# Reshaping a minibinder for a Pseudomonas peptidase A2 domain-containing protein

Our target was a peptidase A2 domain-containing protein from Pseudomonas.

Target sequence: MRPRAVIDDNVVRIKFLNGNGTLSDSPEELEKVPVIEVLMEQAGPDGNIIQAGRAMALVDTGADHFAMDRSFAERCGFIPAGTTTPSGVGGFVENANYYDLTWRVTTNGGEKIFRSRFVAVPLKETGREYQAIFGMTFVHKGRLLMDSKTSEYIFEFN

Starting minibinder: SNLYILAKQYFILNILLQELEKYEDGPHGKEVKRLIEEIRKLRDAIVPLVQKKEDSEEVRKKIVEKIEEVVEFLEKAKKEEEEAQ

This is the structural model for those sequences.
Amino acid sequence: MRPRAVIDDNVVRIKFLNGNGTLSDSPEELEKVPVIEVLMEQAGPDGNIIQAGRAMALVDTGADHFAMDRSFAERCGFIPAGTTTPSGVGGFVENANYYDLTWRVTTNGGEKIFRSRFVAVPLKETGREYQAIFGMTFVHKGRLLMDSKTSEYIFEFN
Amino acid sequence: SNLYILAKQYFILNILLQELEKYEDGPHGKEVKRLIEEIRKLRDAIVPLVQKKEDSEEVRKKIVEKIEEVVEFLEKAKKEEEEAQ
Repeated sequence: MRPRAVIDDNVVRIKFLNGNGTLSDSPEELEKVPVIEVLMEQAGPDGNIIQAGRAMALVDTGADHFAMDRSFAERCGFIPAGTTTPSGVGGFVENANYYDLTWRVTTNGGEKIFRSRFVAVPLKETGREYQAIFGMTFVHKGRLLMDSKTSEYIFEFN
Repeated sequence: SNLYILAKQYFILNILLQELEKYEDGPHGKEVKRLIEEIRKLRDAIVPLVQKKEDSEEVRKKIVEKIEEVVEFLEKAKKEEEEAQ
């Protein structure tokens, strides 16, 4: 028997982000993309949070890894953990920064907290309204359900 | 800790860059572009210090001095802009 997402403590609802930046509960209109809202945090050397920013993260099964909008990372003041080689990372940009960040997501039962590496990519300057891409590395942390018959759009963490 | 100060200086320098860019095409454009270059250099110098968990009082002091210089410039530029309205 599969647990229903509404009942489970580890569930986050997937929202749909429009091209104009508004959110909805269903993908009935064109140009809507599935997102979750997360809080990105960077801890300092002593473990205290030094920078944070709220982001809409695209749930993207067509991507392998985590990425973050480079202008968002700069606005939040996140400090790079390193840079890519001159040939780039993931084919997006040469000399891209990458960031080691904590991200938090609110579930039915509380918060889930993870650490991931984000490669900086140009999202805002190419017209996207989301600040992060959560690829298959994210999807492997649980179960993605997108069911138009039952109107269930959720991610359940393991 | 002094590494925490460096991290906050990094954030402040990014804010100052954003404010300076507003004046890049104005009457002080050459000075603004110089300040932007100097701020970027100092900001980028913070990155390896934080990554290696190594403090540098010399770098922190240079950053404080540059922040003060840029803040003074921005205050003058804002005042000039308001008086021109």

Every structure and every change in binding here is a computer model's prediction, and none was measured.

## 1. Positions 11 and 14

We began with two substitutions in the binder's first helix, F to N at position 11 and N to H at position 14. The pair scored below the starting design.

F11 had rested against the target's Q51, C76 and G77, while N14 only grazed its E74 and G77. Exchanging a broad ring for a short amide may have left that patch uncovered. But the model could not place this variant reliably, and either substitution could have been responsible. The starting sequence remained the working design.

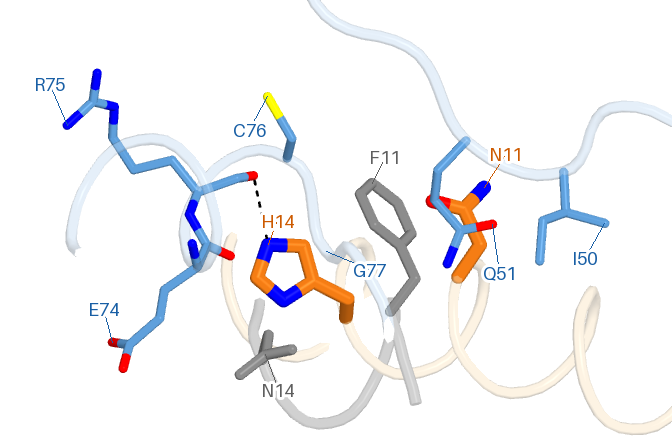
F to N at position 11 and N to H at position 14, with old side chains in gray, new ones in orange, and the target's I50, Q51, E74, R75, C76 and G77 in blue. In every panel, a dashed line is a polar contact in that particular model; the text counts only contacts that most of the models share.

## 2. Positions 11 and 18

Next came F to E at position 11 and Q to W at position 18. The result was a predicted loss.

Binder Q18 had just brushed the target's E74 and R75. Tryptophan brought far more bulk to that edge, while glutamate put a negative charge where F11 had covered uncharged residues. With no dependable pose, we could not say which mattered. Neither was kept.

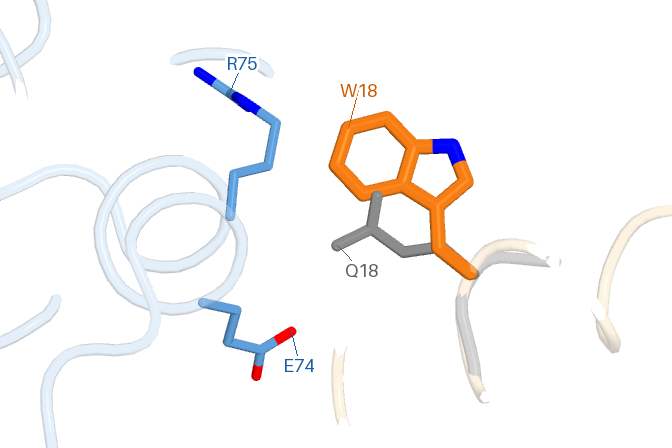
Q to W at position 18 near the target's E74 and R75, with the variant laid onto the earlier design's pose.

## 3. Positions 47 and 62

This design combined V to M at position 47, in the second helix, with K to A at position 62, in the third. It scored below the working design.

V47 had lightly touched the target's I79 and P80, and K62 had no lasting contact with the target. Perhaps the longer methionine crowded the site, or losing the lysine affected the binder itself. The predicted placement was uncertain, and the old contacts did not settle the question.

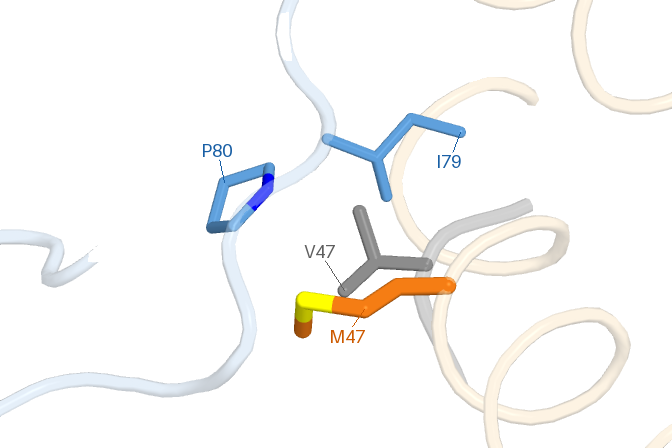
V to M at position 47 beside the target's I79 and P80.

## 4. Position 3

Now take a single substitution, L to K at position 3, near the start of the first helix. The model predicted a loss.

L3 had leaned on the target's P45, a nonpolar side chain meeting a nonpolar ring. No trustworthy pose emerged with lysine, whose charged tip was plausibly a poorer partner for proline. The leucine stayed.

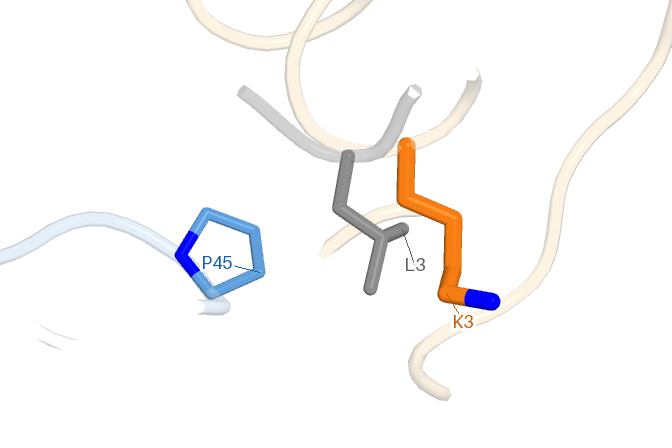
L to K at position 3 next to the target's P45.

## 5. Positions 10 and 11

Here two neighbors changed together, Y to L at position 10 and F to R at position 11. This design came in below the working design.

Y10 had lain across the target's G77, I79 and P80, beside the patch covered by F11. Both aromatic rings went at once, and the model found no convincing way to seat the binder. We could not divide the loss between them, and the starting sequence stood.

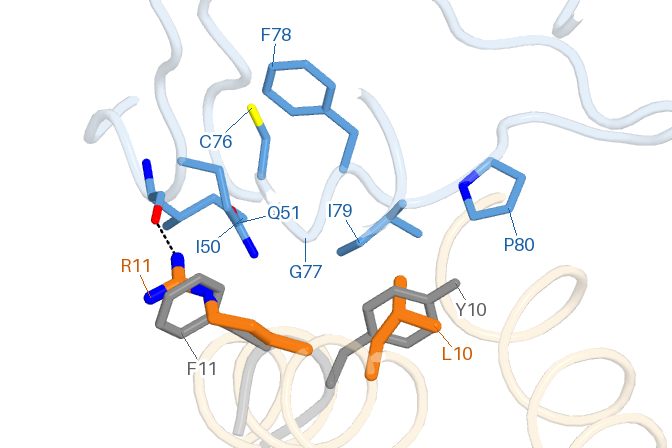
Y to L at position 10 and F to R at position 11, with the target's I50, Q51 and C76 through P80.

## 6. Positions 11 and 51

F to R at position 11 appeared again, this time with Q to H at position 51 in the binder's second helix. The design scored far above the working design and replaced it.

R11 gave up the phenylalanine's contact with the target's Q51 but still covered C76 and G77. It also reached the target's R75, lying against it and hydrogen bonding to its backbone. Binder Q51 had hydrogen bonded to the backbones of the target's P80 and A81. H51 kept the bond to P80 and rested against A81 instead.

Elsewhere, binder K8 gained a hydrogen bond to the target's Q51, N14 settled against the target's E74, and V47 against its I79. Neither substitution was tested alone, so the credit belonged to the pair. Still, arginine was evidently acceptable at position 11, which cast suspicion on the loss of Y10 in the previous design.

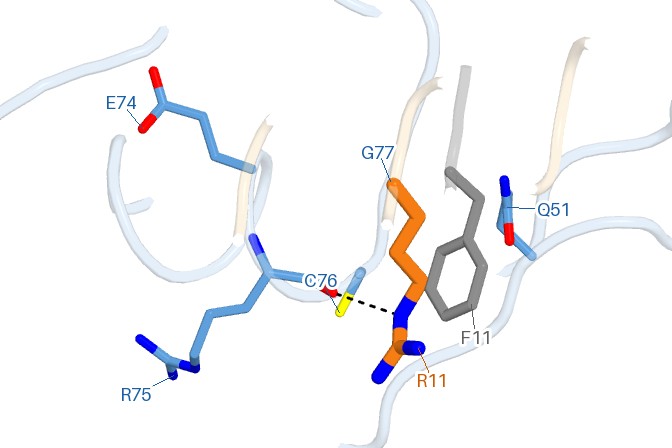
F to R at position 11, with the target's Q51, E74, R75, C76 and G77.

## 7. Position 11

We then had R to K at position 11 on its own. It gave a predicted gain and became the working design, with H51 carried along.

K11 still lay against the target's C76 and G77, but lost both the packing and the backbone hydrogen bond with R75. So the contacts did not explain the gain. A slimmer side chain may have fitted more comfortably, or kept its positive charge farther from the target's arginine.

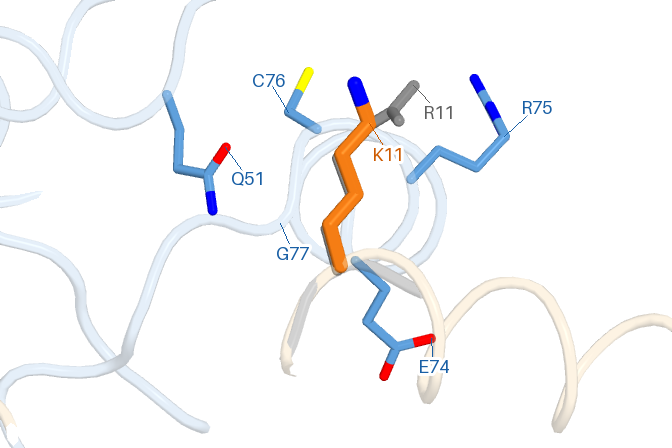
R to K at position 11, with the target's Q51, E74, R75, C76 and G77.

## 8. Positions 10 and 18

The substitutions here were Y to R at position 10 and Q to L at position 18. Together they produced a large predicted loss.

Y10 had covered the target's G77, I79 and P80, whereas Q18 only skimmed its S71, E74 and R75. That made the tyrosine the likelier source of the loss, though the pairing and an unreliable pose left this an inference. Both were dropped.

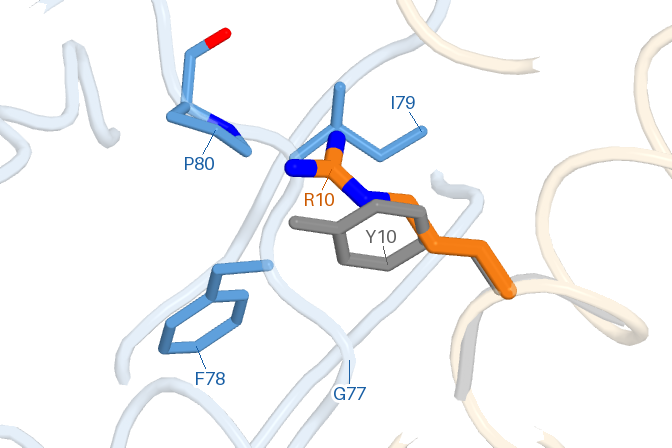
Y to R at position 10 near the target's G77, F78, I79 and P80, with the variant laid onto the earlier design's pose.

## 9. Position 10

What about Y to E at position 10, with nothing else changed? It scored far below the working design.

This time we could assign the loss to one position. The model gave no firm placement, but consider what the tyrosine had covered on the target: glycine, isoleucine and proline. None of those side chains could compensate for burying a negative charge.

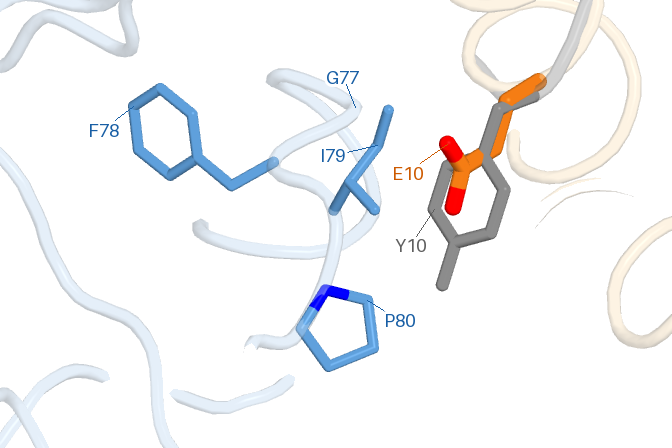
Y to E at position 10 near the target's G77, F78, I79 and P80, with the variant laid onto the earlier design's pose.

## 10. Positions 7 and 8

A to R at position 7 came with K to R at position 8, both in the first helix. The predicted loss was large.

A7 had sat against the target's I50, close enough for its backbone to hydrogen bond to the target's Q51. K8 had hydrogen bonded to the backbone of that same I50. An arginine in the alanine's small space could have pushed the helix away, but no clear pose emerged, and the change at position 8 may have contributed. The working design kept A7 and K8.

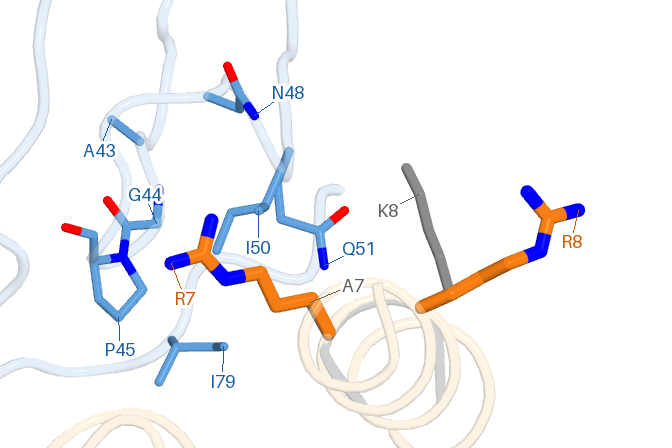
A to R at position 7 and K to R at position 8 near the target's P45, I50, Q51 and I79, with the variant laid onto the earlier design's pose.

## 11. Position 10

The next substitution was Y to M at position 10. This design landed far below the working design.

Methionine is nonpolar, yet the model could not settle on a binding position for it. Being hydrophobic was apparently not enough. The target's G77, I79 and P80 seemed to suit a flat, rigid ring better than a flexible chain.

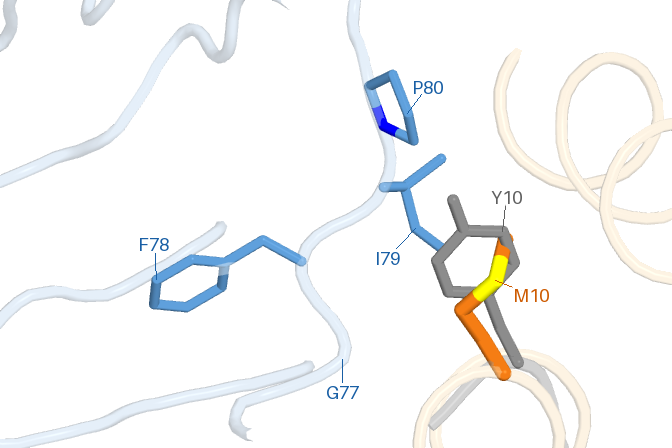
Y to M at position 10, with the target's G77, F78, I79 and P80.

## 12. Position 50

In the binder's second helix, we had V to R at position 50. It brought a large predicted loss.

V50 had nestled against the target's P45 and I79. Arginine was probably too long and too polar for a spot between those nonpolar residues, though the pose was too uncertain to show it. The valine stayed.

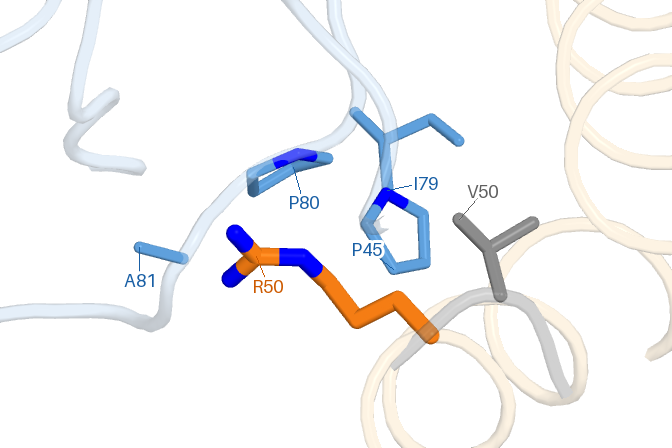
V to R at position 50, with the target's P45, I79, P80 and A81.

## 13. Position 10

We returned to the first helix with Y to H at position 10. It scored below the working design.

This variant did hold a pose. H10 touched the target's I79 and hydrogen bonded to the backbone of G77, but the tyrosine's packing against G77 and P80 was gone. Binder V50 also lost its contact with the target's I79. The loss was milder than with glutamate or methionine, suggesting that a ring helped, but that this one covered too little. Y10 remained.

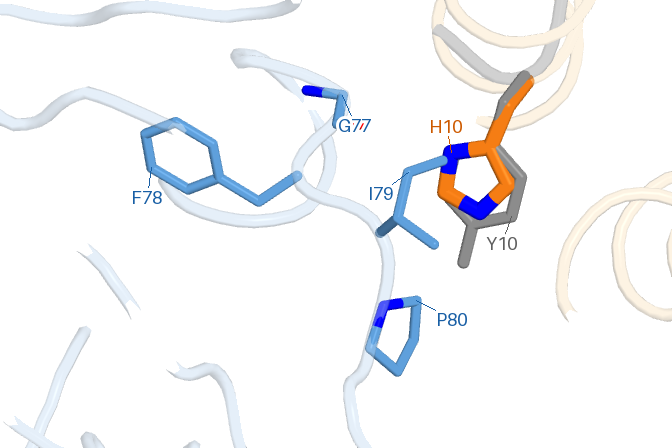
Y to H at position 10, with the target's G77, F78, I79 and P80.

## 14. Position 3

With L to F at position 3, the design scored about level with the working design.

F3 kept the contact with the target's P45 and added D46, which binder Y4 now also touched and hydrogen bonded to. In exchange, binder K8 lost its hydrogen bond to the backbone of the target's I50, and H51 came away from the target's A81. The changes seemed to cancel, and L3 was retained.

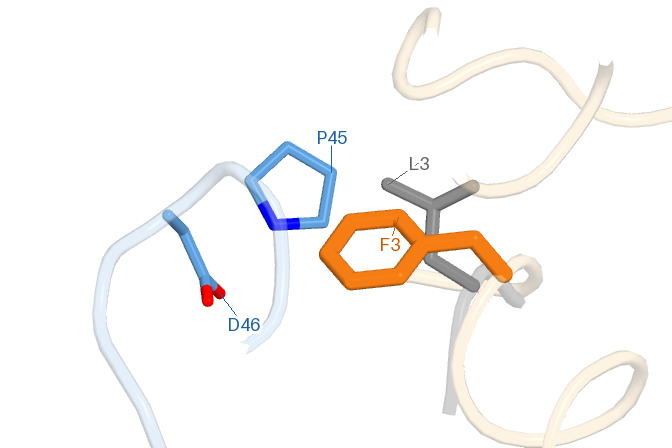
L to F at position 3 beside the target's P45 and D46.

## 15. Position 18

Here the substitution was Q to F at position 18. It earned a predicted gain and entered the working design.

Where glutamine had only brushed the target's S71, E74 and R75, phenylalanine lay against all three. Those residues are polar, but glutamate and arginine have carbon stems on which a ring could plausibly rest. Tryptophan and leucine had been tried here only alongside other substitutions, so their own merits remained unknown.

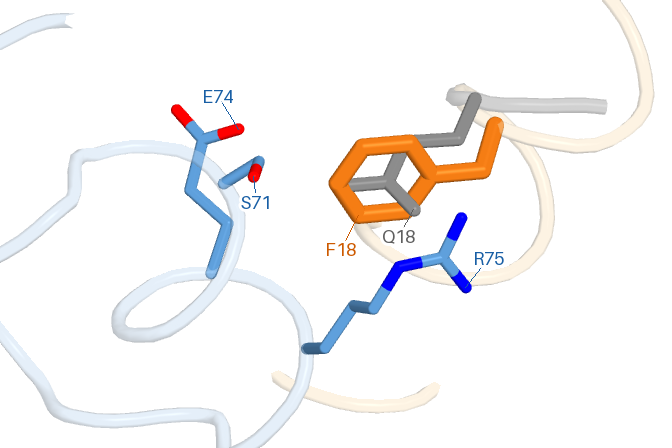
Q to F at position 18, with the target's S71, E74 and R75.

## What this target wanted from a binder

The best design carried F to K at position 11, Q to F at position 18 and Q to H at position 51. It scored far above the start, with a confidently modelled interface.

Final sequence: SNLYILAKQYKILNILLFELEKYEDGPHGKEVKRLIEEIRKLRDAIVPLVHKKEDSEEVRKKIVEKIEEVVEFLEKAKKEEEEAQ

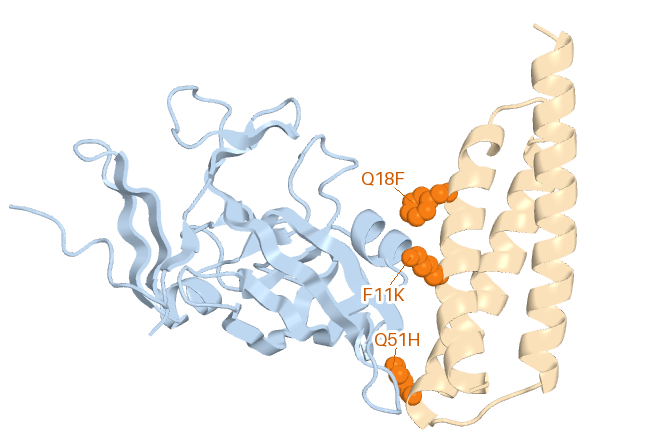
The whole final complex, with the target in pale blue, the binder in pale orange, and side chains that differ from the start as orange spheres.

Above all, the predictions favored a large aromatic ring at binder position 10, over the target's G77, I79 and P80. No replacement tried matched tyrosine. Along the same helix, they favored lysine over arginine at position 11, against the target's C76 and G77, and phenylalanine at position 18, against its S71, E74 and R75. Between them, binder N14 hydrogen bonded to the backbone of the target's E74.

Near the start of that helix, leucine or phenylalanine at position 3 suited the target's P45, which binder K53 also touched. Binder Y4 rested on the target's I50, while the small A7 and its neighbor K8 supplied hydrogen bonds around the target's I50 and Q51. In the second helix, the favored design set compact V47 and V50 against the target's I79, with H51 bonding to the backbone of its P80.

The predictions argued against charge on the nonpolar contacts at binder positions 3, 10 and 50, and against arginines at positions 7 and 8 together. Nor did they reward hydrogen bonds for their own sake: H10 added one and scored lower, while K11 gave one up and scored higher.